User: The target is the Transcription regulator AsnC/Lrp ligand binding domain-containing protein, from Thermofilaceae.
Target sequence: MSEKITVYILVNTQVGKEDEVLKAIRSMEFVEEAYVVYGEFDIIAKLKLPALELLEQAVSNIRKMGGVTKTSTLITSSR
Starting design, an antibody Fv with residues numbered sequentially along each chain: VH: EVQLVQSGAEVKKPGSSVKVSCKASGYTFLSPRSHWVRQAPGQGLEWIGYIDLKVGEPKYAQKFQGRVTLTSDKSTSTAYMELSSLRSEDTAVYYCAREHPGEPFLAVWGQGTTVTVSS VL: DIQMTQSPSSLSASVGDRVTITCRASEHISIVVSWYQQKPGKVPKLLIYNAKYLEEGVPSRFSGSGSGTDFTLTISSLQPEDVATYYCQHYLNLPRTFGQGTRLEIK

Predicted structure:
């Protein structure tokens, strides 16, 4: 049975780019769900990764999207 | 158990279009991505694209961009692939396939639809 | 685009033999490789996912290994019903490219 690593990526966007960025994030591999949110960040994305080494590429891909200004990554504990 | 049932074989002339359907039955709401793959006679598997049935958003391999249109009908759990401007090299078996939930690999395959393009 | 190159293109082996088929990615893809079996006249069937995990119902004589760019599908003791073409596919990103296939036959 494959064991997955759950990661949350918090994303800030330029004003008015939230829906564009959300759509792009939702189309990425390993993204289980993503939402526009209120608060310090504009978008939260939940990823299920088959290997931790895939996280760097996922973060890089989000940061390259037009309208993304900041990302913050939370790697879940096994607890 | 998930089954994918595709529409029947098609014989088409060059320059025409074909539309293939793929209907899911059983436990299909866990992954909304419906993929399309083709296989020319004696050849390997070629990925065409997918459509997300939940939001209706397609993604295409570059080779097919502009000639293929993926659509869906969420109410009937049916995905469609339309290929236009058909050529003889489009002769192939066209498969639909679905992912396991949260897994981007192709767990369930339809029976295939043979499309023959000849003059 | 990421290319997947399989080796060999075809092979012939005897029942009971250990069979090894390889797949090489043109760039690092971690473990995100699946293997498919297509028996003559049949639709493709998923065998292995995430490089090494067996899909439910797949016989234990099948195994997978590899990470990065080099991946292997192994049949520990070849059976007559294993006559098929085997394909690898990556799913790191789009397009989801398949290898060209390896045709396996019984001597």
């Amino acid at each position: 049975m494959s064991e997955k690593i759950t990661v949350y990526i918090l994303v800030n966007t330029q004003v008015g780019k939230e829906d564009e960025v959300l759509k792009a994030i939702r189309s990425m591999e390993f993204v289980e769900e993503a939402y526009v949110v209120y608060g310090e960040f504009d978008i939260i994305a939940k990823l299920k990764l088959p290997a931790l080494e895939l996280l760097e590429q996922a973060v890089s891909n989000i940061r390259k999207m037009g309208g993304v200004t900041k990302t913050s990554t939370l790697i879940t504990s096994s607890r | 158990e998930v089954q994918l049932v595709q529409s029947g074989a098609e014989v088409k002339k060059p320059g025409s279009s074909v539309k293939v359907s793929c209907k899911a039955s059983g436990y299909t709401f866990l992954s909304p991505r419906s993929h399309w793959v083709r296989q020319a006679p004696g050849q390997g598997l070629e990925w065409i694209g997918y459509i997300d049935l939940k939001v209706g958003e397609p993604k295409y391999a570059q080779k097919f961009q502009g000639r293929v249109t993926l659509t869906s009908d969420k109410s009937t759990s049916t995905a469609y692939m339309e290929l236009s401007s058909l050529r003889s090299e489009d002769t192939a078996v066209y498969y639909c396939a679905r992912e396991h939930p949260g897994e981007p690999f192709l767990a369930v395959w339809g029976q295939g639809t043979t499309v023959t393009v000849s003059s | 685009d990421i290319q997947m190159t399989q080796s060999p293109s075809s092979l012939s082996a005897s029942v009971g033999d250990r069979v090894t088929i390889t797949c090489r990615a043109s760039e690092h893809i971690s473990i995100v490789v699946s293997w498919y079996q297509q028996k003559p006249g049949k639709v493709p069937k998923l065998l292995i996912y995430n490089a090494k995990y067996l899909e439910e119902g797949v016989p234990s004589r099948f195994s997978g290994s590899g990470s990065g760019t080099d991946f292997t599908l192994t049949i520990s003791s070849l059976q007559p019903e294993d006559v098929a073409t085997y394909y690898c596919q990556h799913y790191l990103n789009l397009p989801r490219t398949f290898g060209q296939g390896t045709r396996l036959e019984i001597k």
Everything said here about structure or binding comes from computer models, and no experiment has checked any of it. The first design carries one heavy-chain mutation, R33L, in CDR-H1. What does swapping a charged side chain for a greasy one do?

Model: It is predicted to destabilize the complex strongly, so the starting sequence stays as the working design. Heavy-chain Arg33 forms a salt bridge with the target's Glu29. Leucine has no charge to offer that acid, which probably accounts for much of the drop. The model can't place Leu33 reliably, so its new contacts can't be read.

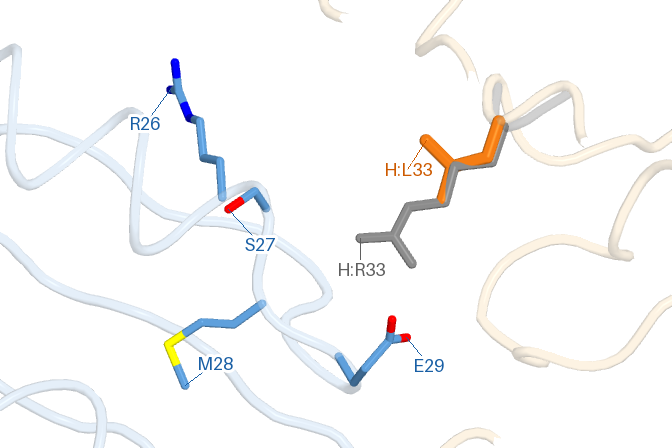
Close-up of heavy-chain R33L laid onto the starting design's pose, with the old side chain gray, the new one orange, and target residues Arg26, Ser27, Met28 and Glu29 blue. The close-ups each come from a single predicted structure, whose polar contacts are dashed; some don't hold up in repeat predictions, and the text doesn't count them.

User: The next design combines heavy-chain P101K, in CDR-H3, with light-chain L94Q/R96L, both in CDR-L3. One positive charge arrives and another leaves. How does that balance out?

Model: The combination is computed to be unfavorable, and the working design is unchanged. Light-chain Arg96 starts with a salt bridge to the target's Glu29, while Leu96 only grazes that residue. Gln94 does better locally than Leu94, turning a glancing contact with Glu29 into a hydrogen bond. Heavy-chain Lys101 finds no lasting partner on the target, just as Pro101 had none. Heavy-chain Glu99 also ends up near Glu29, acid facing acid. A poorer charge balance around Glu29 is a likely reason, but the three mutations can't be separated here.

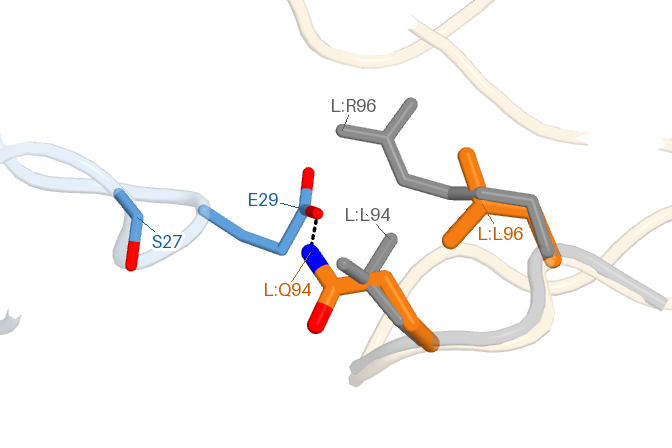
Close-up of light-chain L94Q/R96L, with the old side chains gray, the new ones orange, and target residues Ser27 and Glu29 blue.

User: Now a single light-chain mutation, L92T, again in CDR-L3. Threonine is smaller and more polar than leucine. Does position 92 care?

Model: Apparently it does: the modelled interaction gets weaker, and Leu92 stays. In the working design, light-chain Leu92 lies against the target's Gln57. Thr92 makes only slight contact with Gln57 and Glu29. The smaller side chain probably covers less of the target's surface.

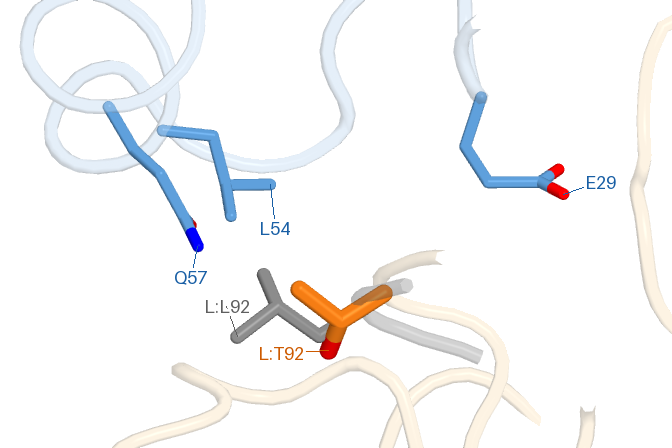
Close-up of light-chain L92T, with the old side chain gray, the new one orange, and target residues Glu29, Leu54 and Gln57 blue.

User: The next design keeps a positive charge at heavy-chain position 33 with R33K, and adds light-chain V32L, in CDR-L1, and L92F. Are these gentler swaps tolerated?

Model: Not together. The design is expected to reduce affinity by a large margin, and it is set aside. Before the change, heavy-chain Arg33 pairs with the target's Glu29, light-chain Val32 rests on Phe30, and light-chain Leu92 sits against Gln57. None of the three replacements is placed reliably, so the model doesn't show which contacts fail. Lysine does keep the charge but lacks arginine's broad, multi-pronged head, which may matter; the blame can't be divided among the three.

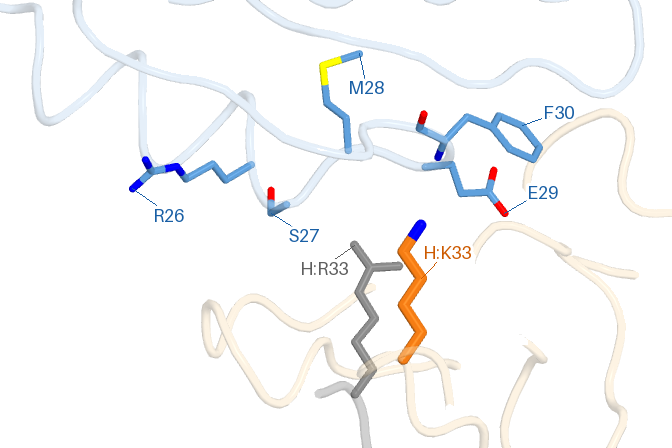
Close-up of heavy-chain R33K, with the old side chain gray, the new one orange, and target residues Arg26, Ser27, Met28, Glu29 and Phe30 blue.

User: What about heavy-chain Y50M, in CDR-H2, joined with light-chain I31V, in CDR-L1, and Y49D, in the framework?

Model: This one is predicted to leave the complex about as stable as before, so the working design is kept. Heavy-chain Met50 brushes the target's Ser27 much as Tyr50 did. Light-chain Val31 still rests on Pro50 but loses Ile31's contact with Ala51. Light-chain Asp49 gains a hydrogen bond to Ser2, where Tyr49 had only slight contact with Met1 and Ser2. Elsewhere, heavy-chain Arg33 picks up hydrogen bonds to the backbone of Arg26 and Val31, while two links to Lys4 vanish: the salt bridge from heavy-chain Glu103 and the hydrogen bond from the backbone of Gly102. The gains and losses may simply cancel.

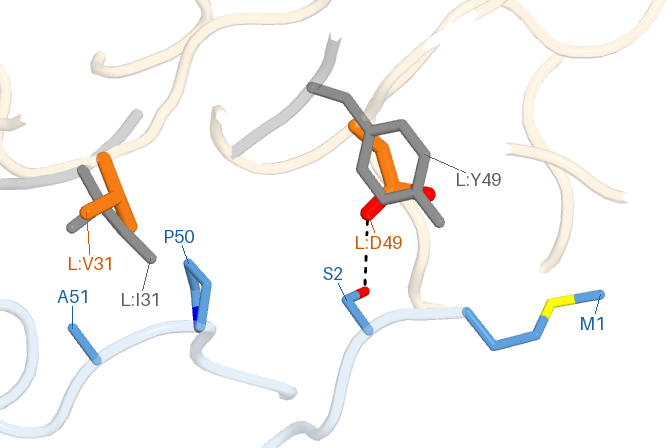
Close-up of light-chain I31V/Y49D, with the old side chains gray, the new ones orange, and target residues Met1, Ser2, Pro50 and Ala51 blue.

User: Light-chain position 96 comes up again, this time alone, as R96P. What happens?

Model: The mutation is computed to be unfavorable, and Arg96 remains. Its salt bridge with the target's Glu29 disappears, and Pro96 has no lasting contact to replace it. Losing a positive charge opposite an acid is the simplest explanation.

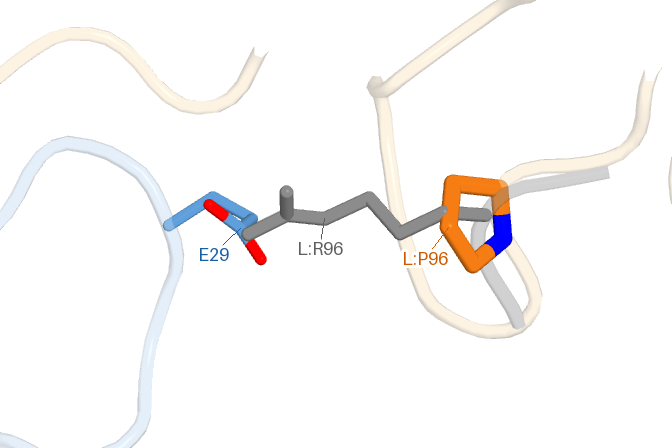
Close-up of light-chain R96P, with the old side chain gray, the new one orange, and target residue Glu29 blue.

User: The next design reverses a charge in CDR-H3 with heavy-chain E99R, adds P104S in the same loop, and brings back light-chain L94Q. Where does that lead?

Model: It is predicted to stabilize the complex, and all three mutations are carried into a new working design. Heavy-chain Glu99 had no steady partner, and Arg99 now lightly touches the target's Glu29. Heavy-chain Pro104 gives up its packing against Phe30, and Ser104 hydrogen-bonds to the backbone of Glu29. Light-chain Gln94 hydrogen-bonds to Glu29 and to the backbone of Ser27, where Leu94 made only slight contact. There is a cost: heavy-chain Arg33 trades its salt bridge with Glu29 for a hydrogen bond to the backbone of Arg26. Replacing a negative charge near Glu29 with a positive one plausibly helps, though no single mutation can claim the gain. L94Q was also part of an earlier design that lost ground.

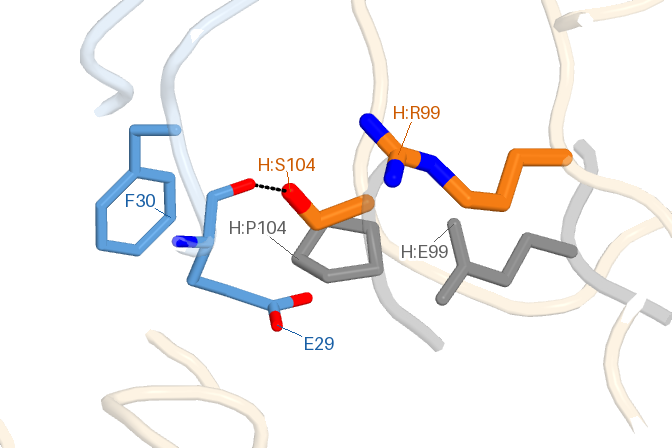
Close-up of heavy-chain E99R/P104S, with the old side chains gray, the new ones orange, and target residues Glu29 and Phe30 blue.

User: From that new working design, heavy-chain E103Y changes another CDR-H3 residue. Can an aromatic ring stand in for the acid?

Model: Not well, by this model: the mutation is expected to reduce affinity, and Glu103 is retained. Glu103 both lies against the target's Lys4 and forms a salt bridge with it. Tyr103 keeps the packing but not the salt bridge. Contact alone seems a poor substitute for an opposite charge beside a lysine.

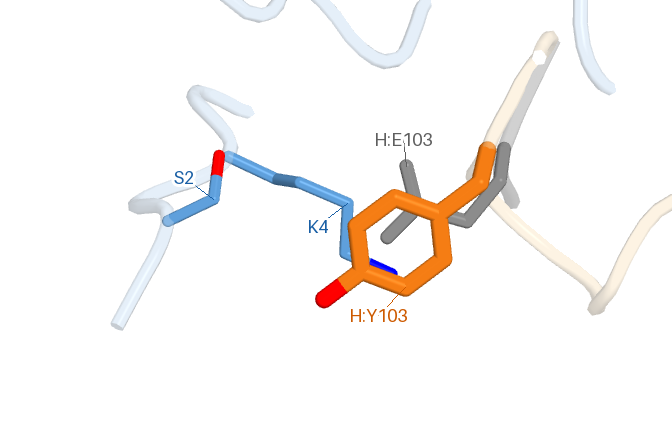
Close-up of heavy-chain E103Y, with the old side chain gray, the new one orange, and target residues Ser2 and Lys4 blue.

User: Light-chain N50L, in CDR-L2, swaps a polar side chain for a greasy one of similar size. How does it fare?

Model: It is predicted to destabilize the complex severely, so Asn50 stays. Light-chain Asn50 hydrogen-bonds to the target's Ser2, and leucine's side chain can't form such a bond. That fits the direction of the result, but Leu50 has no trustworthy placement, so the size of the fall isn't fully explained.

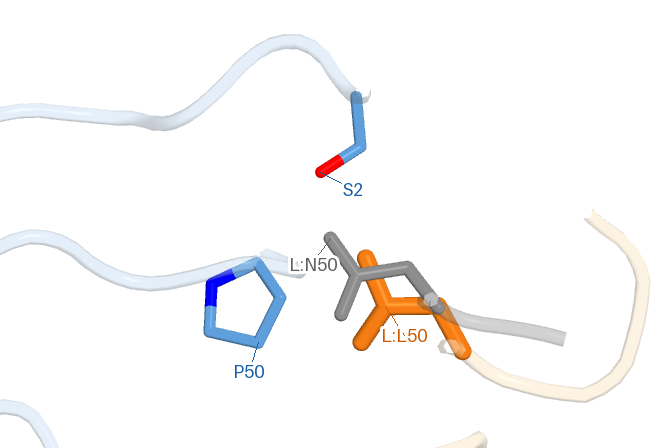
Close-up of light-chain N50L, with the old side chain gray, the new one orange, and target residues Ser2 and Pro50 blue.

User: Next come heavy-chain Y50R and light-chain Y49Q/Y91I, three tyrosines replaced at once. What does the model say?

Model: The modelled interaction gets much weaker, and the working design stands. Heavy-chain Arg50 keeps Tyr50's hydrogen bond to the backbone of the target's Ser27. Light-chain Gln49 loses the bond Tyr49 made to the backbone of Ser2 and only skims Met1 and Ser2. Light-chain Ile91 touches Glu29 and Phe30 as lightly as Tyr91 did. Further away, heavy-chain Glu103 loses its packing and salt bridge with Lys4, and Ser104 loses its hydrogen bond to the backbone of Glu29. Light-chain Asn50 gains packing on Pro50. The lost polar contacts probably contribute, but no one mutation can be singled out.

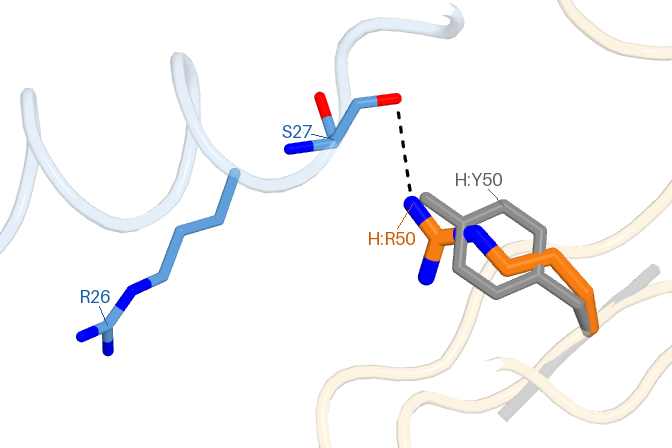
Close-up of heavy-chain Y50R, with the old side chain gray, the new one orange, and target residues Arg26 and Ser27 blue.

User: Light-chain I31R puts a long, charged side chain into CDR-L1. Is that useful here?

Model: It is computed to be unfavorable, and Ile31 is kept. Light-chain Ile31 packs against the target's Pro50 and Ala51. Arg31 exchanges that for a hydrogen bond to the backbone of Pro50. Heavy-chain Lys54 even gains a salt bridge with Glu33, yet the total still falls. A proline and an alanine probably suit a nonpolar neighbor better than a charged one.

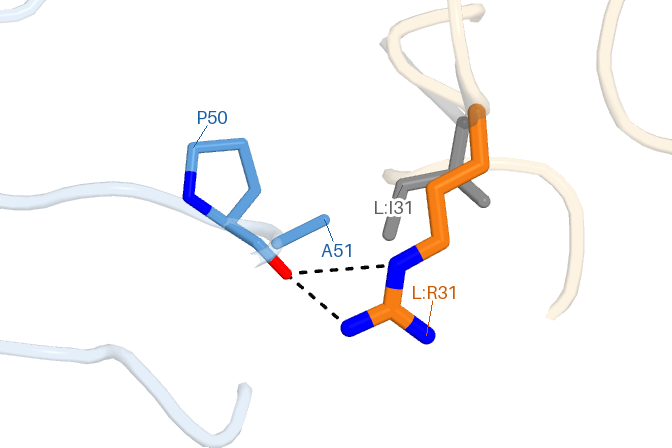
Close-up of light-chain I31R, with the old side chain gray, the new one orange, and target residues Pro50 and Ala51 blue.

User: The next design tries heavy-chain R33K again, now with light-chain Y91S/Q94A. What is the result?

Model: The set is expected to reduce affinity sharply and isn't adopted. Heavy-chain Arg33 hydrogen-bonds to the backbone of the target's Arg26 and Met28, whereas Lys33 only grazes Arg26, Met28 and Val31. Light-chain Ala94 loses both of Gln94's hydrogen bonds, to Glu29 and to the backbone of Ser27. Light-chain Ser91 keeps the slight contacts of Tyr91. Heavy-chain Ser104 also loses its bond to the backbone of Glu29. So many missing hydrogen bonds offer a reasonable explanation, with the individual shares unknown.

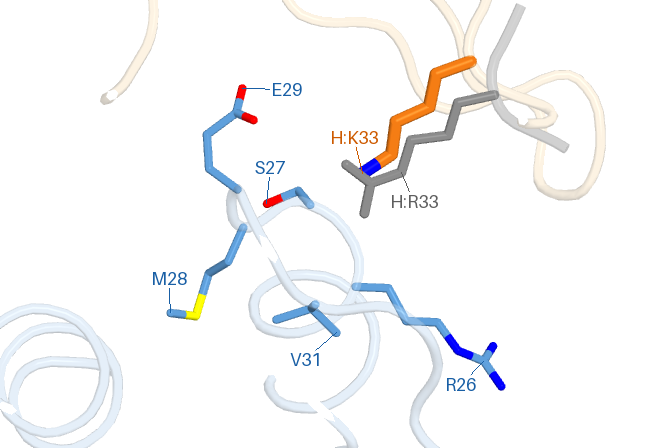
Close-up of heavy-chain R33K, with the old side chain gray, the new one orange, and target residues Arg26, Ser27, Met28, Glu29 and Val31 blue.

User: Light-chain Y91N tests position 91 by itself. What does losing the ring do?

Model: It is predicted to destabilize the complex by a wide margin, so Tyr91 stays. The direct contacts hardly explain this, since both Tyr91 and Asn91 touch the target's Glu29 and Phe30 only lightly. Heavy-chain Arg99 even gains a salt bridge with Glu29. Against that, heavy-chain Arg33 loses its bond to the backbone of Met28, Tyr50 loses its bond to the backbone of Ser27, and Glu103 no longer packs against Lys4. The bulky ring may help support the surrounding arrangement, but that is a tentative reading.

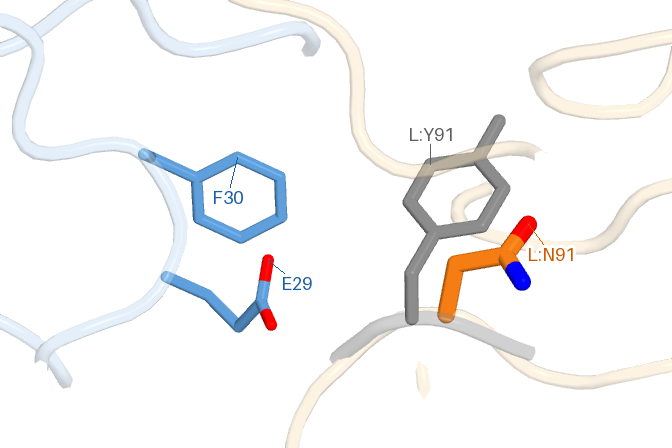
Close-up of light-chain Y91N, with the old side chain gray, the new one orange, and target residues Glu29 and Phe30 blue.

User: Light-chain R96L returns, this time alone and on the current working design. Does the new background matter?

Model: It may well. The mutation is computed to be favorable, and Leu96 joins the working design. Light-chain Arg96 gives up its salt bridge with the target's Glu29, and Leu96 packs against that residue instead. Heavy-chain Arg33 and Arg99 now both form salt bridges with Glu29, and Arg33 adds a hydrogen bond to the backbone of Ser27. Heavy-chain Ser104 loses its bond to the backbone of Glu29. With Arg99 present, a third arginine around one acid is probably surplus. The earlier losses at position 96 came before Arg99 was there.

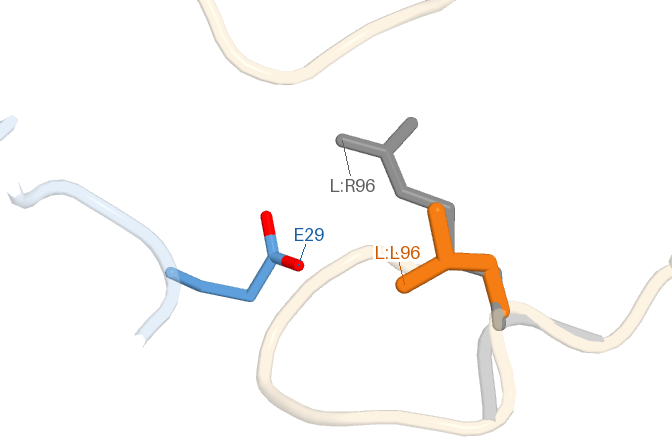
Close-up of light-chain R96L, with the old side chain gray, the new one orange, and target residue Glu29 blue.

User: And light-chain L92A, which trims position 92 to a very small side chain?

Model: The modelled interaction gets weaker, and Leu92 is retained. Light-chain Leu92 makes light contact with the target's Glu29, Phe30, Leu54 and Gln57, while Ala92 reaches only the first two. Heavy-chain contacts go too: Lys54's hydrogen bond to Tyr35, Val55's packing on Arg26 and Glu103's packing on Lys4. As with threonine, reduced size is the likeliest cause.

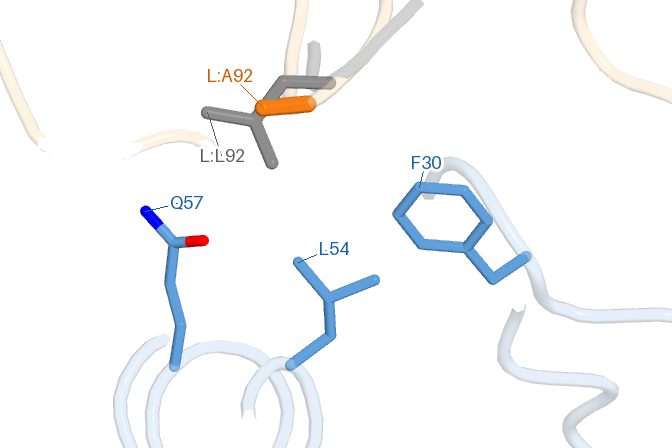
Close-up of light-chain L92A, with the old side chain gray, the new one orange, and target residues Phe30, Leu54 and Gln57 blue.

User: Which design comes out best overall?

Model: The working design that gained Leu96 does. It carries heavy-chain E99R/P104S and light-chain L94Q/R96L, and is predicted to bind far more strongly than the starting design.
Final design: VH: EVQLVQSGAEVKKPGSSVKVSCKASGYTFLSPRSHWVRQAPGQGLEWIGYIDLKVGEPKYAQKFQGRVTLTSDKSTSTAYMELSSLRSEDTAVYYCARRHPGESFLAVWGQGTTVTVSS VL: DIQMTQSPSSLSASVGDRVTITCRASEHISIVVSWYQQKPGKVPKLLIYNAKYLEEGVPSRFSGSGSGTDFTLTISSLQPEDVATYYCQHYLNQPLTFGQGTRLEIK

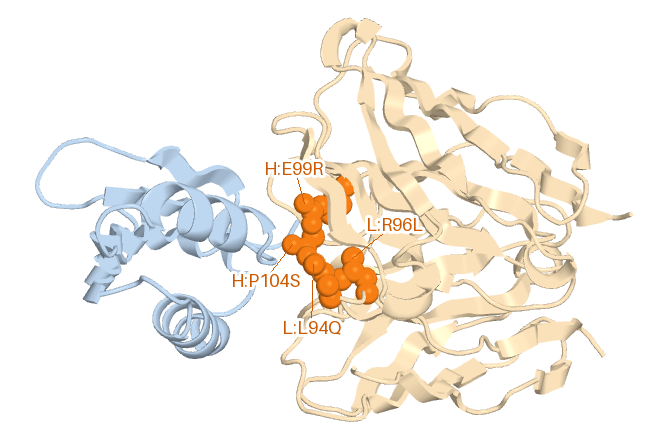
The whole final complex, with the target pale blue, the binder pale orange, and the side chains that differ from the start shown as orange spheres.

User: So what does this target want from a binder?

Model: The predictions favor positive charge from the heavy chain around the target's Glu29. Arginine at position 33 looks essential: leucine alone is sharply worse, and lysine appears only in combinations that fail. Arg99 adds a second salt bridge, though it arrived alongside other mutations. With both in place, light-chain position 96 favors leucine over another arginine.

Near the target's Lys4, heavy-chain position 103 calls for an acid. Glu57 plays a similar role with Lys23, although no mutation tests it. Light-chain position 50 needs a polar side chain such as asparagine to bond with Ser2. Gln94 offers useful hydrogen bonds, but its own share of the gain is unproven.

Light-chain position 31 favors a nonpolar side chain against Pro50 and Ala51, position 92 favors leucine over smaller residues, and position 91 favors tyrosine, for reasons the contacts leave partly open. What to avoid is acid near Glu29, charge at light-chain position 31, and loss of the polar or charged partners at heavy-chain 33 and 103 and light-chain 50. Heavy-chain 50 and light-chain 49 changed only within groups, so their preferences remain unsettled.